# Changing a minibinder against a DUF5648 domain-containing protein

The target was a DUF5648 domain-containing protein from Bdelloidea, possibly a single domain of it.

Target sequence: MDLVTVHQGYAISTGNWWRFWLTLSPKAEDNDFNFNKEVFRVYRTAQPNTVPIYAFHSEKNGLKHNILQQSPNNDESGPNFTNDGIMCYAFSGPHDAPGLIPIYRFWADASYYNDIPGRRYLLSPQKEPEEGAGWEFDKVAFYAFPPAE

Starting binder: SWKDAPRIRWEEYSPEIKEMMREIMKTPEYQAAFLKIAKEAKSIEEFGHRSDYVLEKMLQEQLAQ

Folding the sequences together gives this model.
């Protein structure tokens, strides 16, 4: 089965900050988010050398965002996140398949952004995210294929 | 113009300057610009570039005082 695209949607919340949502199926998502960015490509099902990638979401007052991670445990994203299960399969190392790029994880402290509980997270294939200033680099979350042209 | 300005390289700033920028982000002036840019921008990259430009301008105004 071929590679599938991870889409990022954005929504502007009260207090002038972004919420992001990552999905393989942007047309199936609720309408809070404007899906206008293709971030990277992954496998929908397990492939040789792949690892499961879990989606976790956080929600307060009906305002939600999510993040993807290799760990099934919420201790990586924090106590305010709920495990939504495996979304896709990607790679833990840069050489586990040809053509992989690092997918960088960034965070922003909720205290910047009107006291919404927990940290906000962003995944970006660029070390300087297109989403603007204020995102602190955390780590390489996993390795995946670059977005389609 | 914002098109000619570099994007902010957040990790290159000291903790003190980052805190100044965080305080700017809370101001009504910045928040008004943020919302205007959000309505006008045609991509997330344009939004990030324009919002960085406003933030840098406001930072330089504070540093000049």
């Amino acid at each position: 089965m071929d590679l599938v695209t991870v889409h990022q949607g954005y929504a502007i919340s009260t207090g002038n900050w972004w919420r992001f949502w990552l999905t393989l199926s942007p047309k199936a998502e609720d309408n809070d988010f404007n899906f206008n960015k293709e971030v990277f490509r992954v496998y929908r099902t397990a492939q040789p050398n792949t690892v499961p990638i879990y989606a976790f979401h956080s929600e307060k007052n009906g305002l939600k965002h999510n993040i993807l991670q290799q760990s099934p445990n919420n201790d990586e994203s924090g106590p305010n996140f709920t495990n939504d299960g495996i979304m896709c399969y990607a790679f833990s190392g840069p050489h586990d398949a040809p053509g992989l790029i690092p997918i960088y994880r960034f965070w922003a402290d909720a205290s910047y952004y009107n006291d919404i509980p927990g940290r906000r997270y962003l995944l970006s294939p660029q070390k300087e995210p297109e989403e603007g200033a204020g995102w602190e680099f955390d780590k390489v979350a996993f390795y995946a294929f670059p977005p389609a042209e | 113009s914002w098109k000619d300005a570099p994007r902010i390289r957040w990790e290159e700033y000291s903790p003190e300057i980052k805190e100044m920028m965080r305080e700017i982000m809370k101001t009504p002036e910045y928040q008004a610009a943020f919302l205007k840019i959000a309505k006008e921008a045609k991509s997330i990259e344009e939004f990030g570039h324009r919002s960085d430009y406003v933030l840098e301008k406001m930072l330089q105004e504070q540093l000049a005082q």

All structures and binding effects here were computed, not measured.

## Design 1: E11D/F34R

The binder's Glu11 sat near the like-charged target Glu128, while its Phe34, in helix 2, lay against target Ile12, Trp17 and Trp18. Evaluating E11D/F34R gave a looser predicted binder than the starting design, which remained the incumbent. No reliable pose emerged. Aspartate presumably kept the charge conflict, while arginine put a charge on a hydrophobic patch.

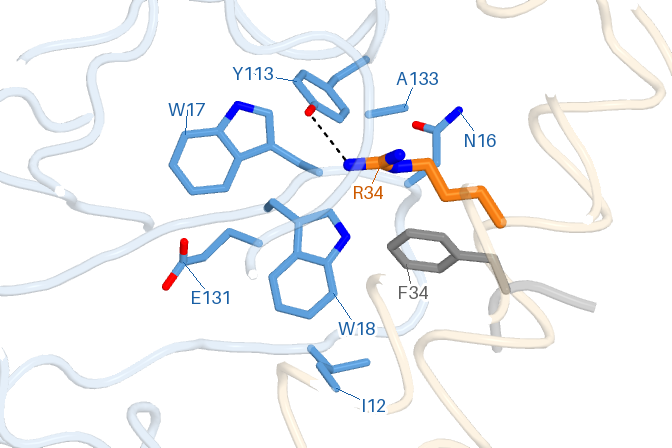
F34R near target Ile12, Trp17 and Trp18, with the old side chain gray, the new one orange and target residues blue. These views use one predicted model apiece and draw its polar contacts as dashes; the text counts only contacts that most of the models share.

## Design 2: Q31V/I44N

Binder Gln31 hydrogen-bonded to target Asn16, and binder Ile44, in helix 3, touched target Tyr10, Glu130 and Glu131. The computed effect of Q31V/I44N on binding was unfavorable. The binder's placement was uncertain, but valine has no side-chain hydrogen bond to offer, and asparagine seemed a poor substitute for a hydrophobic contact.

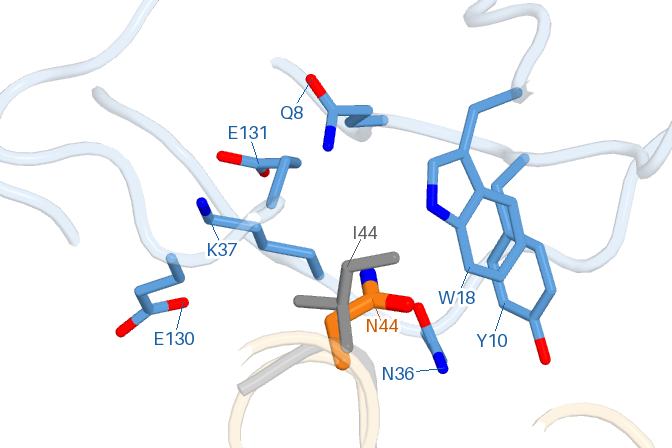
I44N laid onto the incumbent's pose, near target Tyr10, Glu130 and Glu131.

## Design 3: R7M/F34Y

Arg7, in the binder's N-terminal loop, hydrogen-bonded to the backbone of target Pro129 and Glu130; binder Phe34 rested on target Ile12, Trp17 and Trp18. Per the model, R7M/F34Y probably impaired recognition of the target. With no dependable complex, both the removal of arginine's hydrogen-bond donors and tyrosine's extra hydroxyl remained suspects.

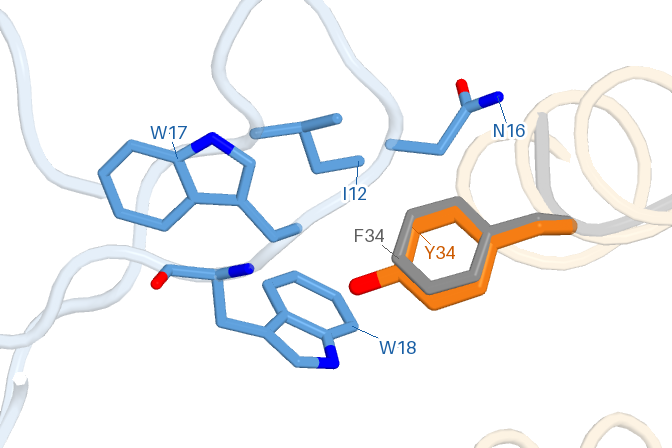
F34Y laid onto the incumbent's pose, near target Ile12, Trp17 and Trp18.

## Design 4: F47L/D52E

In binder helix 3, Phe47 leaned on target Trp18, while Asp52 touched target Gly132 and hydrogen-bonded to the backbone of target Ala133. Bearing F47L/D52E, the binder was predicted to bind less strongly. It found no convincing pose. Losing the aromatic ring against tryptophan may have mattered, though neither change was isolated.

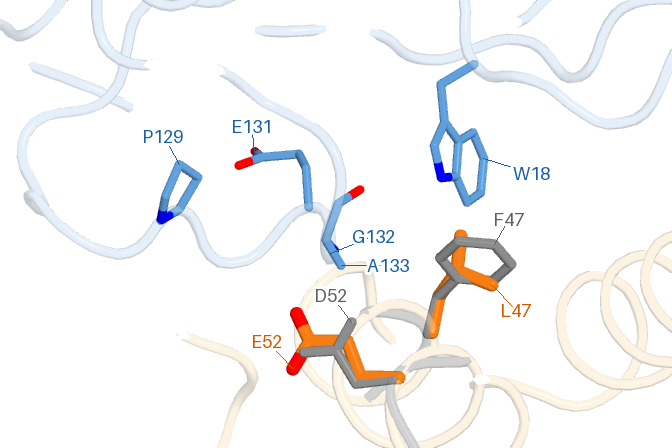
F47L/D52E laid onto the incumbent's pose, near target Trp18, Gly132 and Ala133.

## Design 5: K26E/L55M

Binder Lys26, in helix 1, grazed target Ser111 and Tyr112, and binder Leu55, in helix 3, just reached target Ala133. Under K26E/L55M, the modelled interface became weaker. No trustworthy arrangement resulted, and such faint original contacts did not explain the loss.

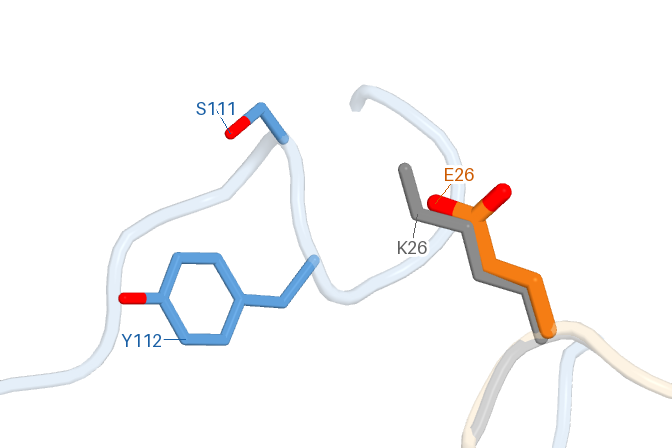
K26E laid onto the incumbent's pose, near target Ser111 and Tyr112.

## Design 6: L35A/E45L

Binder Leu35, in helix 2, brushed target Ile12 and Asn16, and binder Glu45, in helix 3, skimmed target Glu130. L35A/E45L yielded a binder expected to hold the target more loosely than the incumbent. Its pose was unresolved, and these marginal contacts offered no clear cause.

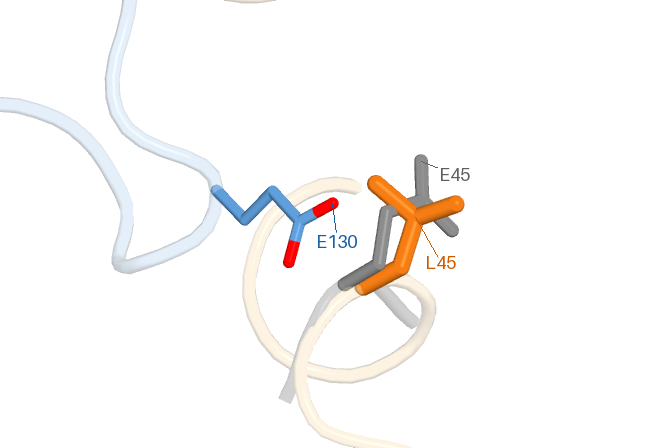
E45L laid onto the incumbent's pose, beside target Glu130.

## Design 7: E11R/D52E

Binder Glu11 faced the acidic target Glu128, while binder Asp52 met target Gly132 and the backbone of target Ala133. For predicted binding, E11R/D52E was favorable, and this design became the incumbent.

Binder Arg11 formed a salt bridge with target Glu128 and lay against target Lys127. Binder Glu52 kept the backbone hydrogen bond and added packing against target Ala133, although binder Arg7 lost its bond to target Pro129. Turning repulsion into attraction was the likeliest benefit, consistent with the setback when position 11 was aspartate, but D52E may have contributed.

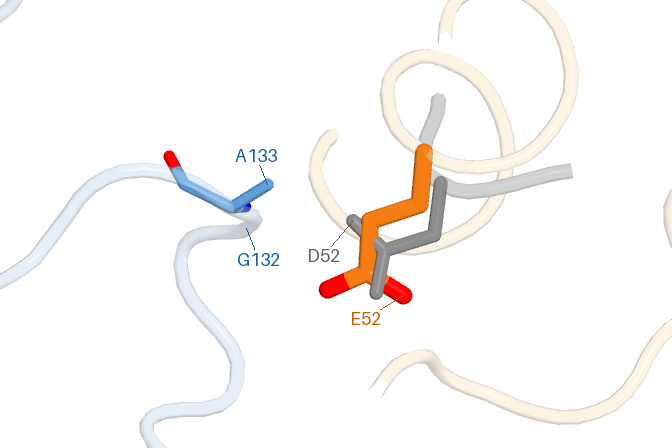
D52E beside target Gly132 and Ala133.

## Design 8: K42A/I44M

Lys42, in a binder loop, had no lasting target contact; binder Ile44 now sat against target Tyr10, Lys37 and Glu131. According to the model, K42A/I44M probably hurt recognition. Binder Met44 reached target Tyr10, Trp18, Phe20 and Glu131, but binder Phe34 left target Asn16 and binder Glu52 lost its backbone hydrogen bond. The longer methionine may have gained local contacts by shifting the rest of the binder.

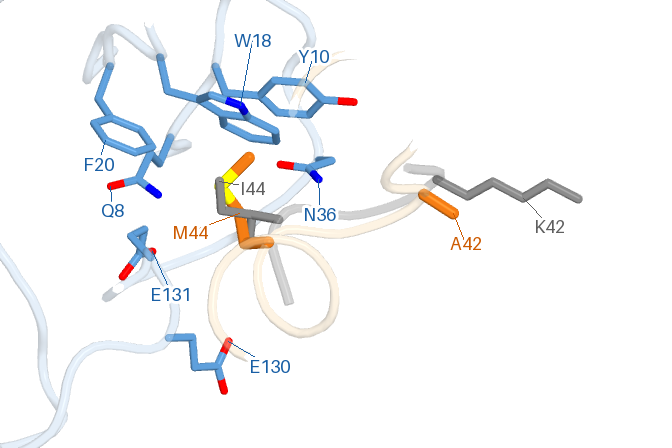
K42A/I44M near target Tyr10, Trp18, Phe20 and Glu131.

## Design 9: K18A/I44V

Binder Lys18, in helix 1, made a salt bridge with target Glu136, and binder Ile44 contacted target Tyr10, Lys37 and Glu131. Carrying K18A/I44V, the binder was computed to bind far less strongly. It could not be placed reliably. Alanine removed the bridging charge and valine offered less packing surface, so either could have been costly.

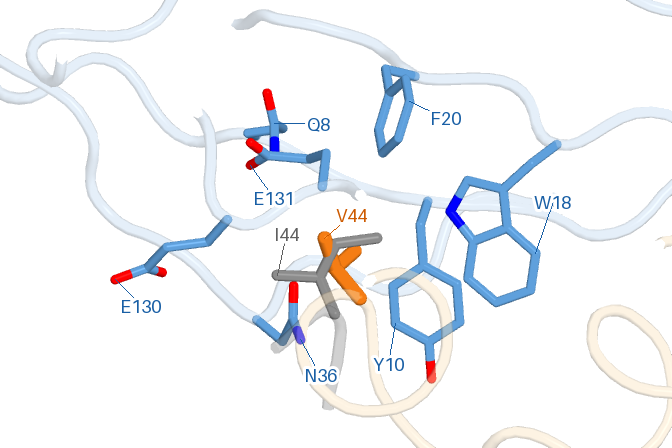
I44V near target Tyr10, Trp18 and Glu131.

## Design 10: I8F/S43Y

In the binder's loops, Ile8 rested on target Ala133 and Ser43 had no consistent partner. With I8F/S43Y, the predicted interface grew weaker. Binder Phe8 still met target Ala133, binder Tyr43 grazed target Asn36, and binder Leu35 gained target Ile12. However, binder Glu52 lost both its packing and its hydrogen bond at target Ala133, perhaps because the bulkier ring crowded that spot.

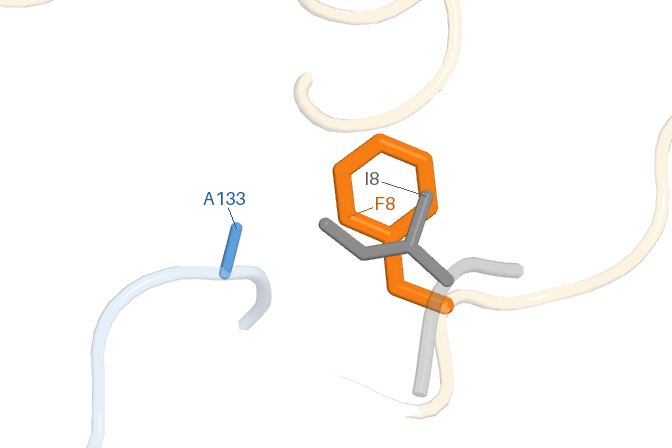
I8F beside target Ala133.

## Design 11: K18I/I44V

Binder Lys18 paired with target Glu136, and binder Ile44 lay against target Tyr10, Lys37 and Glu131. Evaluation of K18I/I44V predicted a far looser binder than the incumbent. No credible pose appeared. A larger hydrophobic residue at position 18 brought no rescue, but because Design 9 also carried I44V, the lost salt bridge could not take sole blame.

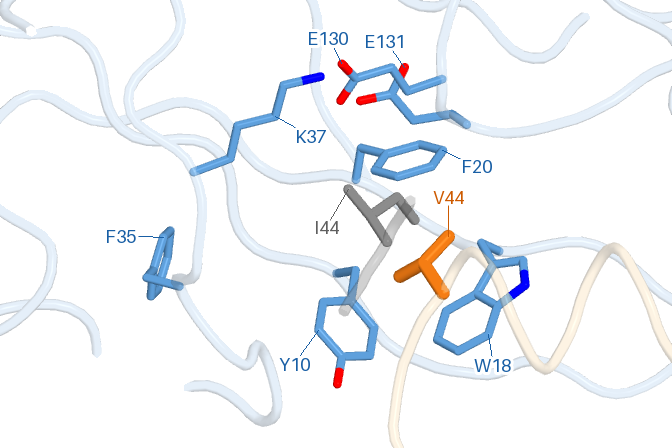
I44V near target Tyr10, Phe35, Lys37 and Glu131.

## Design 12: F34R/E45K

Binder Phe34 covered target Ile12, Asn16 and Trp18, while binder Glu45 pressed against target Glu130. The modelled effect of F34R/E45K on binding was favorable, and both changes joined the incumbent.

Binder Arg34 lay against target Trp18 and Tyr113, binder Lys45 stayed on target Glu130, and binder Phe47 left target Trp18. Arginine often sits well against aromatic rings, and lysine plausibly suited the acidic loop even without a salt bridge. F34R had also been in the unfavorable Design 1, so either its value depended on context or the accompanying changes decided the outcomes.

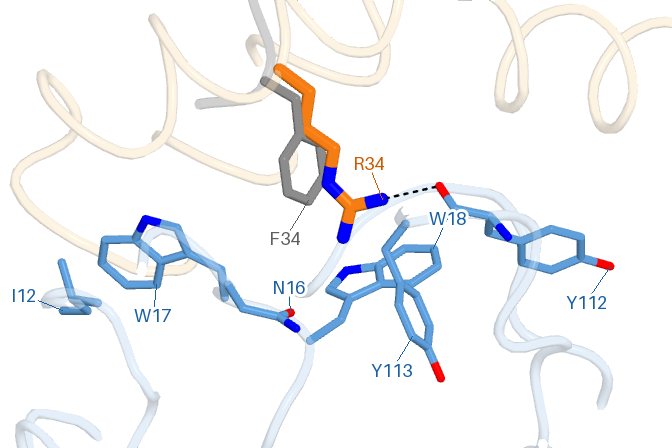
F34R near target Ile12, Asn16, Trp18 and Tyr113.

## Design 13: F47G/E52K

Binder Phe47 now touched target Trp17, and binder Glu52 held target Gly132 and Ala133. Per the model, F47G/E52K probably impaired recognition severely. No firm pose remained. Glycine removed the ring and may have destabilized helix 3, while lysine's side chain could not accept a backbone hydrogen bond as the acids could.

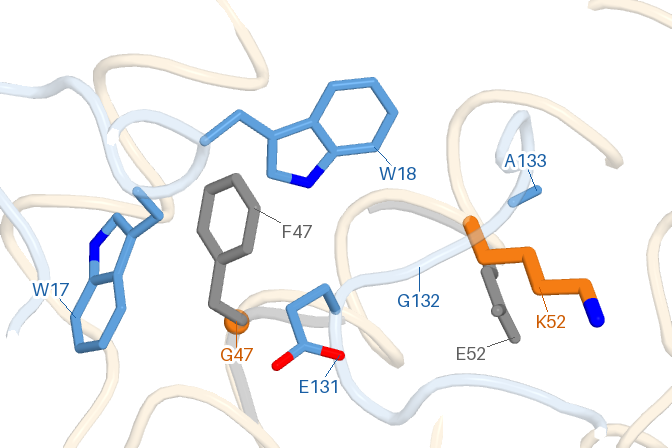
F47G/E52K laid onto the incumbent's pose, near target Trp17, Gly132 and Ala133.

## Design 14: E52D/E56Y

Binder Glu52 touched target Gly132 and Ala133, hydrogen-bonding to the latter's backbone; Glu56, further along binder helix 3, had no persistent contact. Bearing E52D/E56Y, the binder was predicted to bind more strongly, and it became the incumbent.

The binder's restored Asp52 kept the hydrogen bond and the contact with target Gly132. Binder Arg7 regained its bond to target Pro129, binder Phe47 gained target Ile12, and binder Met25 left target Tyr112. The shorter acid may have seated better in this background. Binder Tyr56 did not steadily engage the target, so contacts could not explain any part it played.

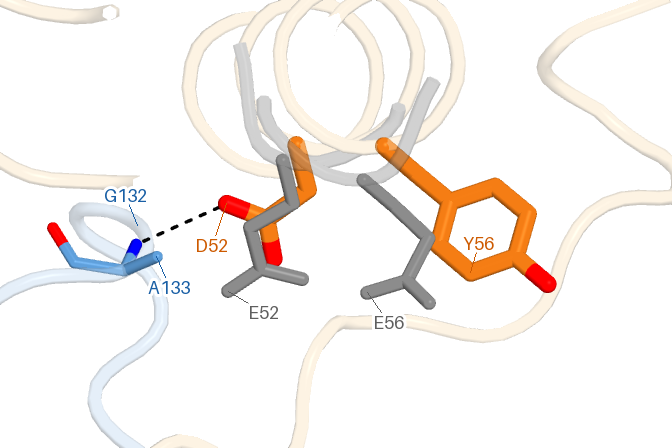
E52D/E56Y with target Gly132 and Ala133.

## Design 15: R22K/K45I

Binder Arg22, in helix 1, packed and hydrogen-bonded with target Tyr112 while forming a salt bridge to target Glu136. Binder Lys45 touched target Glu130. Under R22K/K45I, the computed interface became far weaker. The pose was uncertain, but lysine probably could not serve both partners as arginine's broad guanidinium group had, and isoleucine removed a positive charge beside the acidic loop.

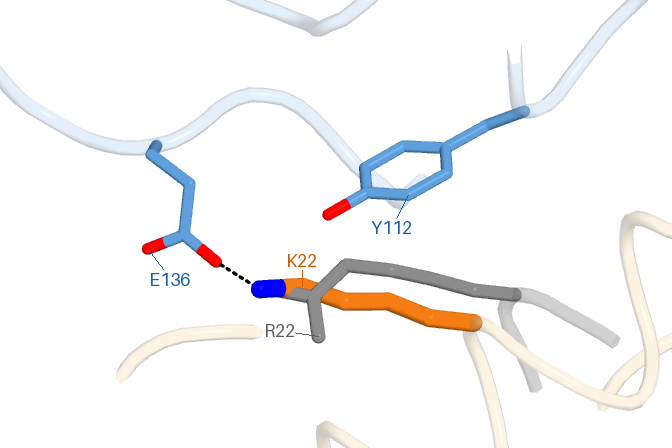
R22K beside target Tyr112 and Glu136.

## Design 16: R7K/K45R

Binder Arg7 bonded to the backbone of target Pro129 and Glu130, and binder Lys45 rested on that same glutamate. R7K/K45R produced a far looser predicted binder than the incumbent.

Binder Lys7 kept the bond to target Pro129 and touched target Glu128 but lost target Glu130, which binder Arg45 still contacted. Binder Lys18 lost packing against target Glu136, and binder Phe47 moved from target Ile12 to Trp17. Both changes preserved charge, suggesting that shape and hydrogen-bond geometry mattered.

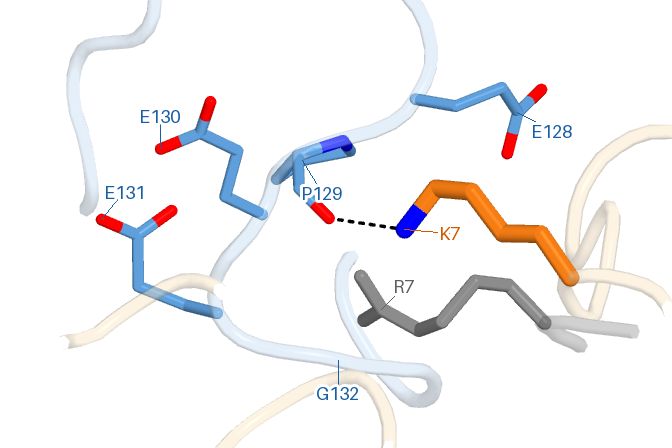
R7K near target Glu128, Pro129 and Glu130.

## Design 17: R11V/R22F

Binder Arg11 bridged to target Glu128 while touching the like-charged target Lys127; binder Arg22 linked target Tyr112 and Glu136. The predicted effect of R11V/R22F on binding was strongly unfavorable. No well-defined complex emerged, plausibly because neither hydrophobic replacement could supply the arginines' salt bridges or hydrogen bonding.

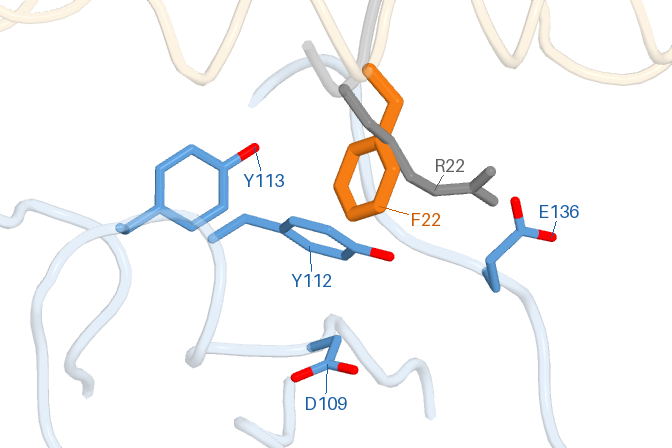
R22F near target Tyr112, Tyr113 and Glu136.

## Design 18: A38N/K45R

Binder Ala38, in helix 2, nestled against target Ile12 and Ser13, and binder Lys45 met target Glu130. The model indicated that A38N/K45R probably damaged recognition greatly. There was no dependable pose to inspect. Asparagine may have been too large and polar for the site, though K45R could also have been responsible.

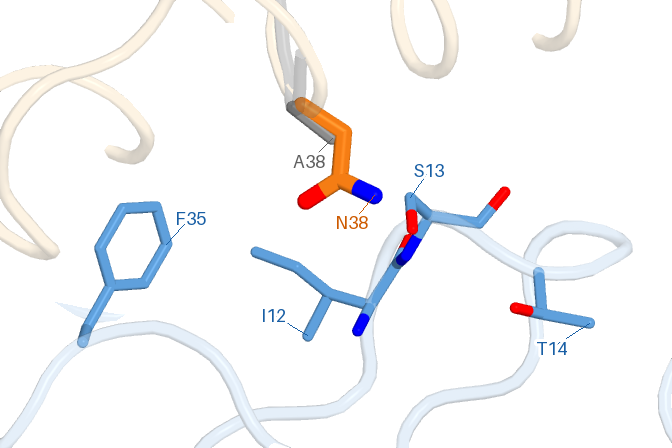
A38N laid onto the incumbent's pose, near target Ile12 and Ser13.

## Design 19: L35H/K45R

Binder Leu35 lay against target Ser13, and binder Lys45 against target Glu130. With L35H/K45R, the binder was expected to bind far less strongly. Binder His35 only brushed target Ile12 and Asn16, and binder Arg45 scarcely reached target Glu130. The binder's Arg9, Lys18 and Phe47 lost packing against target Glu128, Glu136 and Ile12, respectively, suggesting a general loosening. K45R had now recurred in several large setbacks, but never alone.

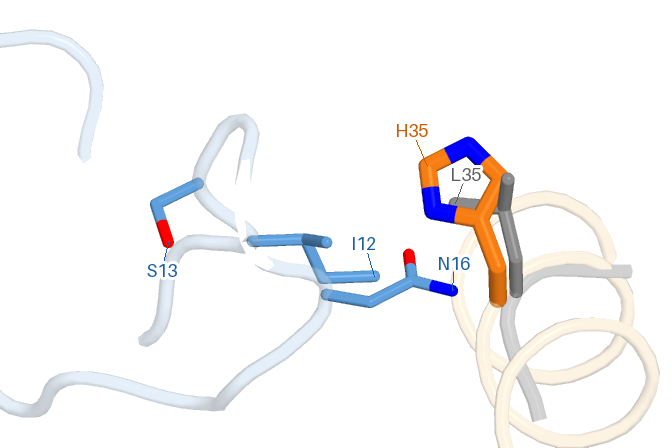
L35H near target Ile12, Ser13 and Asn16.

## The overall best design

Design 14 was the best, with a confidently modelled interface and far better predicted binding than the start. It carried E11R/F34R/E45K/E56Y, position 52 having returned to aspartate.

Final binder: SWKDAPRIRWREYSPEIKEMMREIMKTPEYQAARLKIAKEAKSIKEFGHRSDYVLYKMLQEQLAQ

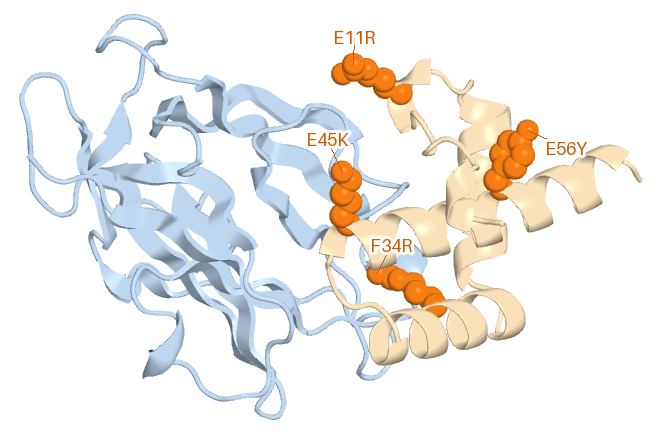
The whole final complex, with the target pale blue, the binder pale orange and side chains that differ from the start as orange spheres.

## What this target wanted from a binder

Since changes came in pairs, single-position preferences remained inferences. The predictions favored positive binder residues along the target's acidic stretch: Arg11 at target Glu128, Lys45 at target Glu130, and Lys18 and Arg22 at target Glu136, with that arginine also holding target Tyr112. They also favored hydrogen bonds to the backbone of that stretch, from binder Arg7 and an acid at position 52.

Around target Tyr10, Ile12 and Ser13, the predictions favored keeping the binder's hydrophobic Leu35 and Ile44, small Ala38 and aromatic Phe47. Binder position 34 accommodated arginine against target Trp18 and Tyr113 when Arg11 and Lys45 were present.

The predictions argued against acids at binder positions 11 and 45, hydrophobic replacements for salt-bridging residues, and resizing the packing residues at 8, 38, 44 and 47. Even lysine and arginine did not appear interchangeable: every design that swapped them at 7, 22 or 45 had far weaker predicted binding.